# Fitting a nanobody to a bacterial UPF0102 protein

The target is the bacterial UPF0102 protein A2341_10860: MRETTTRRGQRAESLAATYLEGLGYRIVARNFHARGGEIDIIAFDGEVLCFVEVRSRQGVKFGTPLETIDRRKIRRVATAARSYLEKLERPWPRMRFDAVGIVMSVPPNIELVRDAFEAG

The starting binder is a nanobody: QVQLQESGGGLVQAGGSLRLSCAASGGTSRINIMGWFRQAPGKEREFVAASIKLIGYNYYADSVRGRFTISRDNAKNTVYLEMNSLKPEDTAVYYCAARSGRSLLGFGPEEFEFWGQGTQVTVSS

Folding the sequences together gives this model.
Amino acid sequence: MRETTTRRGQRAESLAATYLEGLGYRIVARNFHARGGEIDIIAFDGEVLCFVEVRSRQGVKFGTPLETIDRRKIRRVATAARSYLEKLERPWPRMRFDAVGIVMSVPPNIELVRDAFEAG
Amino acid sequence: QVQLQESGGGLVQAGGSLRLSCAASGGTSRINIMGWFRQAPGKEREFVAASIKLIGYNYYADSVRGRFTISRDNAKNTVYLEMNSLKPEDTAVYYCAARSGRSLLGFGPEEFEFWGQGTQVTVSS
């Protein structure tokens, strides 16, 4: 049985969500879409509102799933983040951009990078 | 090195308006967050407003929401604070502040890397 790209992405996102919850994140949205952007997971890490990008790949190759996130993807995440913030009933003054990288091995290797957009 | 220069302060009667400017220079391409703090005599420096370049989003302290508007001219690396319906309680030295980081972990002064020298705003009754 051949897994589709969409089903594989949903499985990776579910792994990321479970992993983040195990770290104490409180997930408030998944697959958030806005005009011109999208965010895989939105969650609180304590009082910090986190916009989380999920990346996955099969097997371990040179380079990790969390290789440099390109500028177009950063812009799309930022657009969606703005839309989400504008819909909140009150301003939320603590926010961060995180990334979760998953190597789809057995067992999966999951890496969280907090503040993932700071790295060049 | 990044330098911030404020202008536009002065004396105004209650109910009046002022527009502050803060120009950034010296390696400014990485500046993401620019904003304003203020400090009245005998008080701690407090947050007023901030503009986040990456997401195009502005934050305001509750005490100024609806009266003050922050705006940003990225081509000039300049942030503005339009202050309307001014009250004597708005009297303070206003400081421009900036940081390069793309996260915001609160509005404490410790979150900001670069500071201007301040401009006095005095609102008379």
């Amino acid at each position: 049985m051949r897994e589709t790209t969409t089903r594989r992405g949903q499985r990776a996102e579910s792994l990321a969500a479970t992993y983040l919850e195990g770290l104490g994140y409180r997930i408030v949205a998944r697959n958030f879409h806005a005009r011109g952007g999208e965010i895989d997971i939105i969650a609180f890490d304590g009082e910090v509102l986190c916009f989380v990008e999920v990346r996955s790949r099969q097997g371990v190759k040179f380079g990790t799933p969390l290789e440099t996130i390109d500028r177009r993807k950063i812009r799309r995440v930022a657009t969606a983040a703005r839309s989400y913030l504008e819909k909140l009933e009150r301003p939320w003054p603590r926010m961060r951009f995180d990334a979760v990288g998953i190597v789809m091995s057995v067992p999966p290797n999951i890496e969280l990078v907090r503040d993932a957009f700071e790295a060049g | 090195q990044v330098q911030l220069q404020e202008s536009g302060g002065g004396l105004v009667q209650a109910g009046g308006s002022l527009r502050l400017s803060c120009a950034a220079s010296g390696g400014t391409s990485r500046i993401n967050i620019m904003g304003w703090f203020r400090q009245a005599p005998g008080k701690e420096r407090e947050f007023v407003a901030a503009s986040i370049k990456l997401i195009g989003y502005n934050y305001y302290a509750d005490s100024v929401r609806g009266r003050f508007t922050i705006s940003r001219d990225n081509a000039k690396n300049t942030v503005y604070l339009e202050m309307n319906s001014l009250k004597p309680e708005d009297t303070a030295v206003y400081y421009c502040a900036a940081r390069s980081g793309r996260s915001l972990l609160g509005f404490g002064p410790e979150e900001f890397e670069f500071w201007g020298q301040g401009t006095q705003v005095t609102v008379s009754s």

The site spans a helical face of the target (A78, R82, L85, E86), a strand (R94 to F97), the loop before it (P91 to P93) and the tail (D115 to G120). The nanobody's CDR2 lies against the helix and reaches the loop and strand, while CDR3 follows the strand and meets the tail. Numbering is sequential along each chain, with no antibody scheme.

Every structure and outcome here is computed, and none is measured. Each candidate makes changes to the parent, the best binder so far, and is compared with it.

## 1. G56->N + L104->G

This pair is predicted to destabilize the complex. In the parent, G56 hydrogen-bonds through its backbone to target R82, while L104 rests on target P93 and pairs backbones with M95. The candidate has no reliable pose, and either change could be responsible.

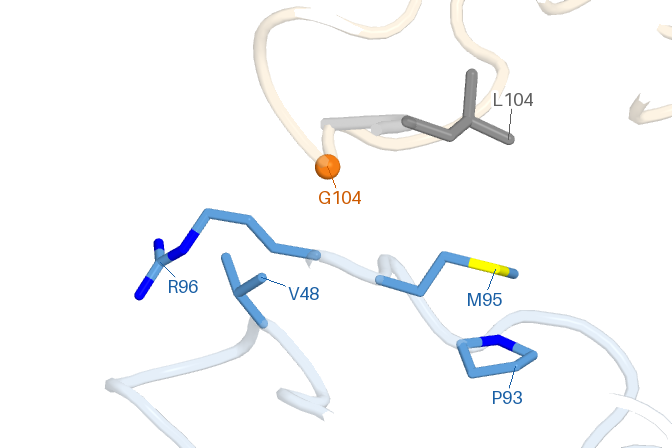
L104->G near target P93 and M95, with the old side chain in gray, the new in orange and target residues in blue. The close-ups each come from a single predicted structure, whose polar contacts are dashed; the text follows the consensus of the predictions, so the two can differ.

## 2. L104->F + L105->R

The calculation strongly disfavors these changes, and no clear binding mode emerges. The parent's leucines lie against target P93 and V48. Phenylalanine adds bulk, and arginine may bring positive charge too near target R94.

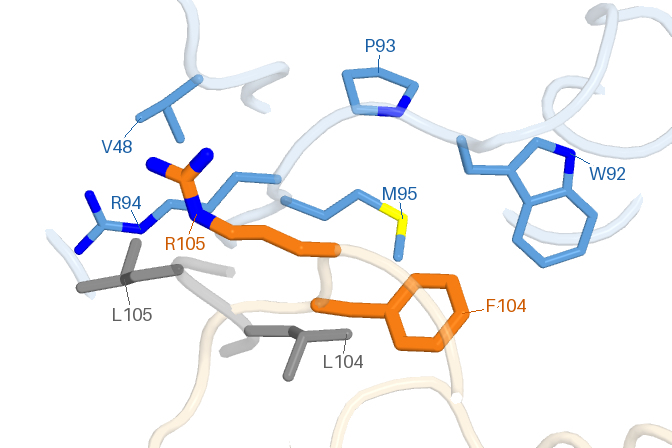
L104->F + L105->R beside target V48, P93, R94 and M95.

## 3. S103->A

The modelled interface improves. Alanine gives up serine's hydrogen bonds to target D115 and E118 but still touches R96. Elsewhere, binder I55 gains contact with target F97, and binder G106 forms a backbone hydrogen bond with target P93. Losing the hydroxyl may let the loop settle more closely. This candidate becomes the parent.

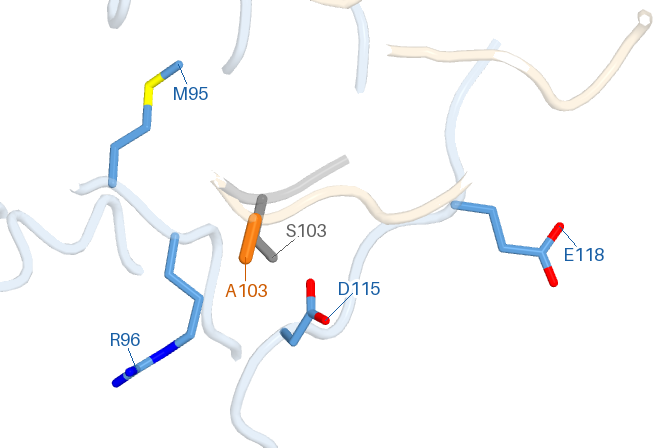
S103->A among target R96, D115 and E118.

## 4. Y57->W + R102->Q

This candidate is predicted to bind much worse. The parent's Y57 covers target L85 and E86, and its R102 forms a salt bridge with target D115 and lies along F117 and E118. With no dependable pose, the larger ring and the lost charge cannot be judged separately.

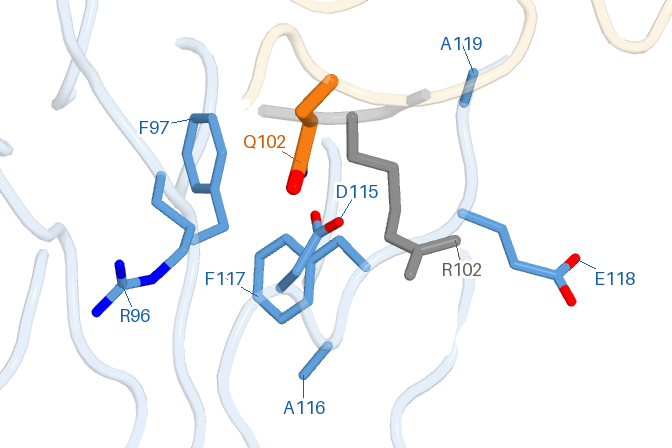
R102->Q, laid onto the parent's pose, near target D115, F117 and E118.

## 5. L104->M

The change is predicted to be harmful. Methionine keeps the backbone hydrogen bond and packing with target M95 but loses leucine's contact with P93. Both side chains are hydrophobic, so leucine's branched shape probably fits better.

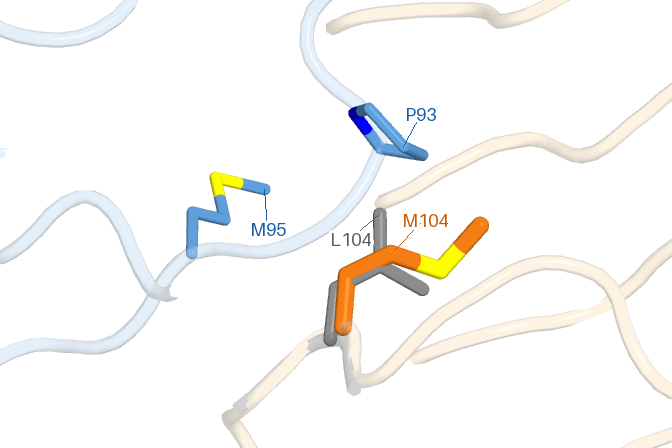
L104->M beside target P93 and M95.

## 6. I55->D + L105->Y

The modelled interface deteriorates sharply, leaving no trustworthy pose. Binder I55 normally sits against target A78, M95 and F97, a greasy patch where burying a charge should be costly. L105 only grazes the target, but its replacement may also contribute.

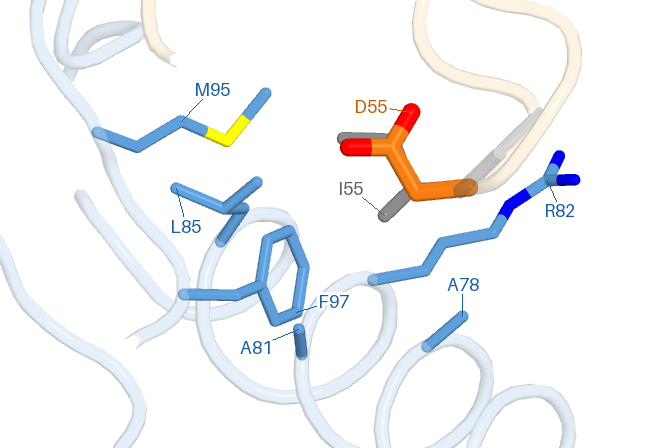
I55->D, laid onto the parent's pose, near target A78, M95 and F97.

## 7. L54->Y + L104->D

These changes are predicted to destabilize the complex severely. The parent's L54 contacts target A78 and F97, and its L104 contacts P93 and M95. Both nonpolar surfaces would receive a more polar partner, a plausible reason why no firm pose is found.

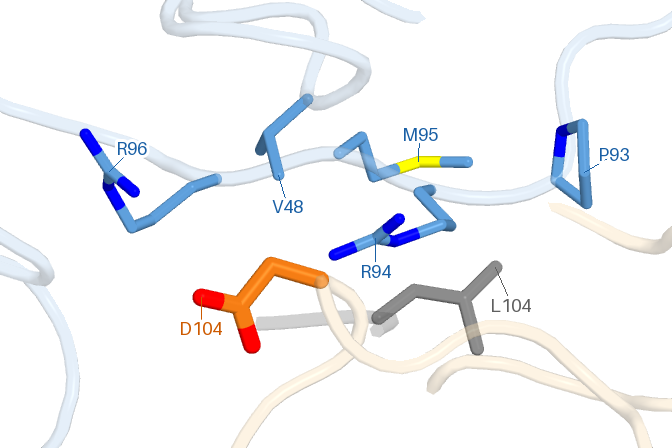
L104->D near target P93, R94 and M95.

## 8. Y57->F + A103->I

The pair is heavily disfavored by the calculation, and its placement is uncertain. Phenylalanine retains the ring that covers target L85 and E86, dropping only a hydroxyl. Isoleucine may crowd target R96, although neither change is tested alone.

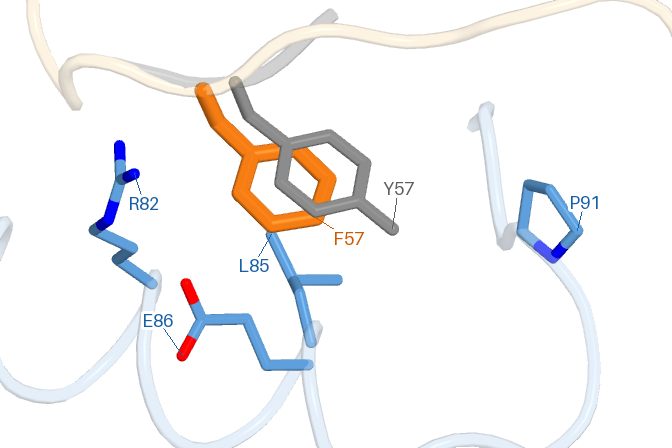
Y57->F beside target R82, L85 and E86.

## 9. A103->M + G106->E

Predicted binding is far worse, with no convincing pose. Two small binder residues grow at once: A103 against target R96, and G106, whose backbone bonds to target P93. The loop may lack room for either side chain.

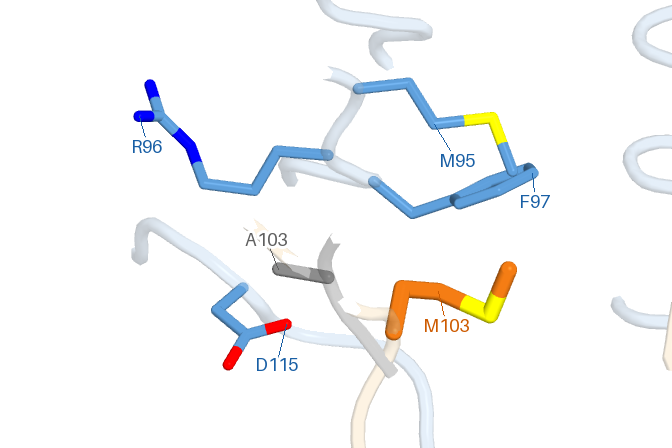
A103->M near target M95, R96 and D115.

## 10. L54->V + G56->R + F107->L

Together these are predicted to be very harmful. The shorter V54 keeps target F97 but no longer reaches A78. R56 presses against target R82, putting like charges together, and L107 loses phenylalanine's contact with target P93. Each could contribute.

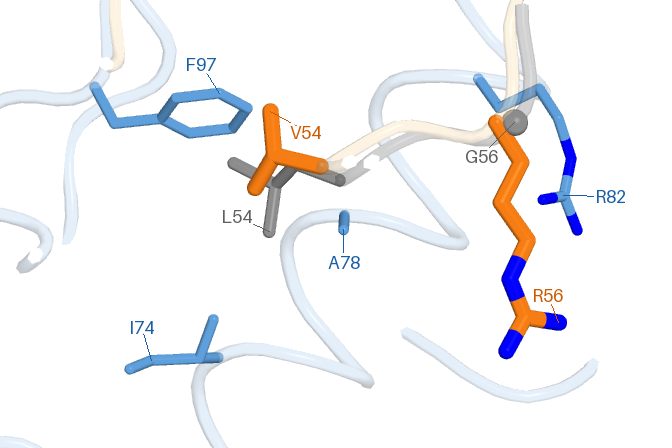
L54->V + G56->R near target A78, R82 and F97.

## 11. S29->A

This change is predicted to be harmless but no help. The CDR1 serine has no lasting contact, and alanine only brushes target G120, consistent with a peripheral position. The parent stays.

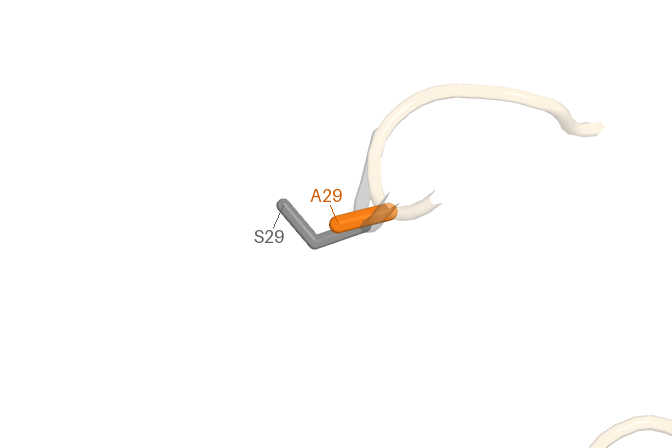
S29->A, with no target residue close enough to be drawn.

## 12. Y59->S + L104->F + F107->T

The modelled interface deteriorates badly. S59 loses tyrosine's packing on target P91, W92 and M95 and its hydrogen bond to the W92 backbone. F104 shifts to target R96, losing the backbone pairing with M95, and T107 only skims P93 and R94. New contacts appear elsewhere, but binder R102 and G106 also lose hydrogen bonds, suggesting a broad disturbance.

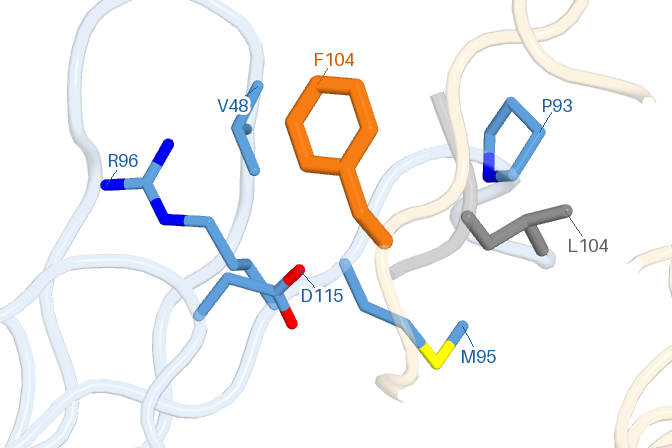
L104->F among target P93, M95 and R96.

## 13. G56->D + R102->V

This pair is predicted to stabilize the complex. D56 keeps the backbone hydrogen bond to target R82 and adds packing and a salt bridge there, where arginine brought a like charge in candidate 10. V102 trades arginine's polar bonds with target D115 and F117 for packing on F97, E118 and A119. Either change may supply the gain, and both carry forward.

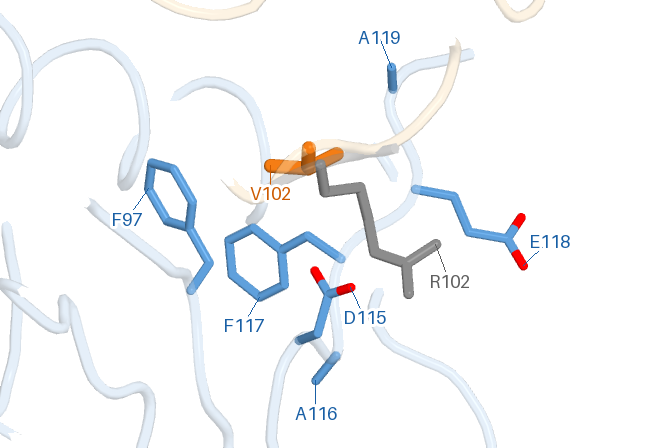
R102->V near target F97, D115, E118 and A119.

## 14. F107->K

The calculation strongly disfavors lysine here. It still touches target P93, but binder Y57 loses contact with target E86, Y59 its hydrogen bond to target W92, and L104 its packing on target M95. The aromatic ring may help hold both binder loops in place.

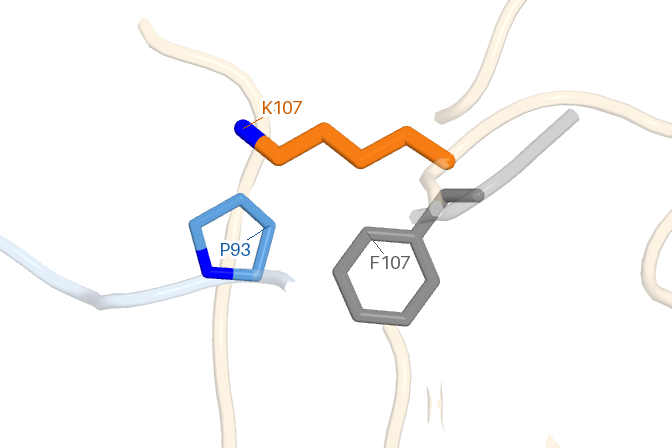
F107->K beside target P93.

## 15. D56->G + Y57->A

The candidate is predicted to bind much worse and has no reliable pose. The changes remove the carboxylate paired with target R82 and the ring covering L85 and E86. Earlier parents bind in the model with glycine at 56, which casts suspicion on the lost ring without proving it responsible.

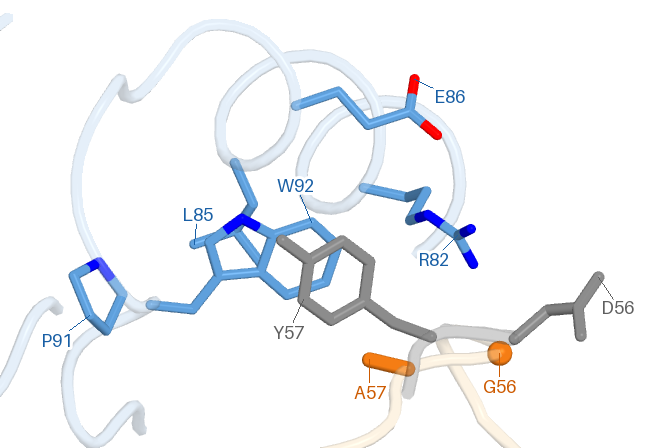
D56->G + Y57->A along target R82, L85 and E86.

## 16. D56->G + L104->P + L105->F

A large destabilization is predicted, and the pose is unresolved. Proline has no backbone NH and restricts the chain, so it may disrupt pairing with target M95. The salt bridge to target R82 also goes, and a bulkier residue replaces the leucine against target V48.

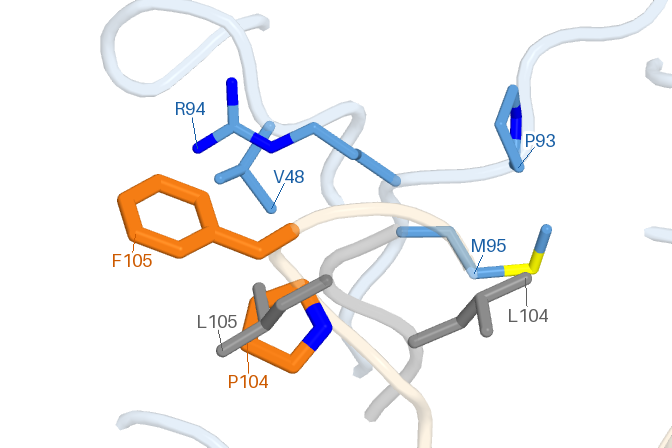
L104->P + L105->F near target V48, P93 and M95.

## 17. I33->V + S100->R + L105->D

The combination is predicted to be helpful. D105 exchanges packing on target V48 for a salt bridge with R94, while binder A103 and L104 lose their packing on target R96 and P93, respectively. Neither V33 nor R100 makes a lasting contact. The salt bridge is the most visible explanation, though indirect effects remain possible. All three changes enter the parent.

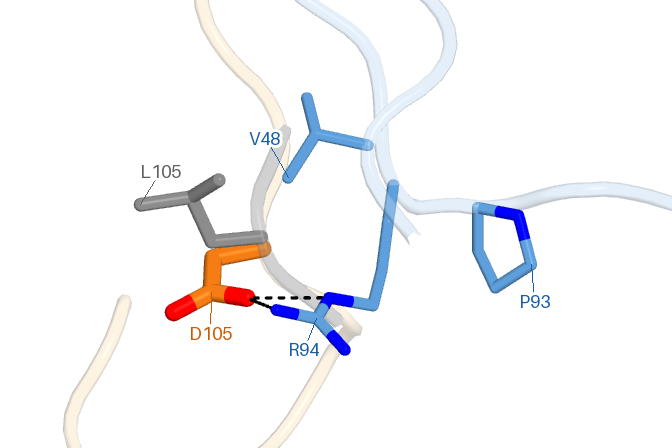
L105->D near target V48, P93 and R94.

## 18. A103->L

Leucine is predicted to be very harmful, and no credible pose remains. The parent's alanine only lightly touches target M95, R96 and D115, yet that apparently leaves little usable space. Crowding would also fit the results with isoleucine and methionine here.

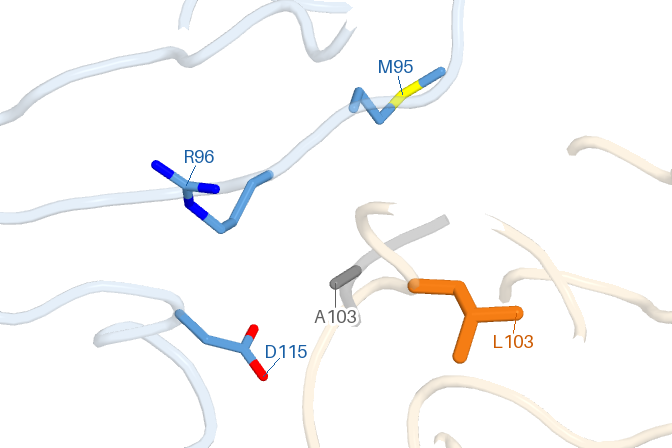
A103->L among target M95, R96 and D115.

## What this target wants

The best design is candidate 17, carrying I33->V + G56->D + S100->R + R102->V + S103->A + L105->D. It has a confidently modelled interface and is predicted to bind far better than the start.

Its sequence is: QVQLQESGGGLVQAGGSLRLSCAASGGTSRINVMGWFRQAPGKEREFVAASIKLIDYNYYADSVRGRFTISRDNAKNTVYLEMNSLKPEDTAVYYCAARRGVALDGFGPEEFEFWGQGTQVTVSS

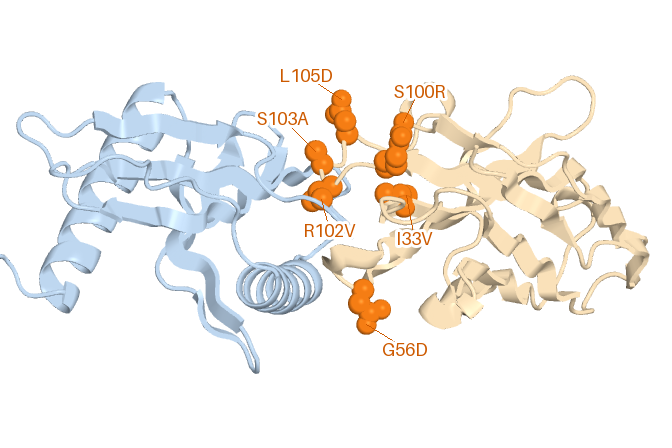
The final complex, with the target in pale blue, the binder in pale orange and side chains that differ from the start as orange spheres.

The predictions favor a hydrophobic center, with binder L54 and I55 against target A78 and F97, and V102 between F97 and the tail. Aromatic residues flank it: binder Y57 on target L85 and E86, Y59 along P91 to P93, and F107 on P93. The favored designs also place aspartates at binder 56 and 105, opposite target R82 and R94, although each arrives alongside other changes.

Along the target's strand, the calculations prefer a small alanine at binder 103 and leucine over methionine at 104, and the best design keeps backbone hydrogen bonds from L104 to target M95 and from G106 to target P93. Single changes argue against bulk at 103 and lysine at 107. Combined changes suggest, less firmly, avoiding charge in the hydrophobic center, positive residues facing the target's arginines, and removal of the CDR2 tyrosine rings.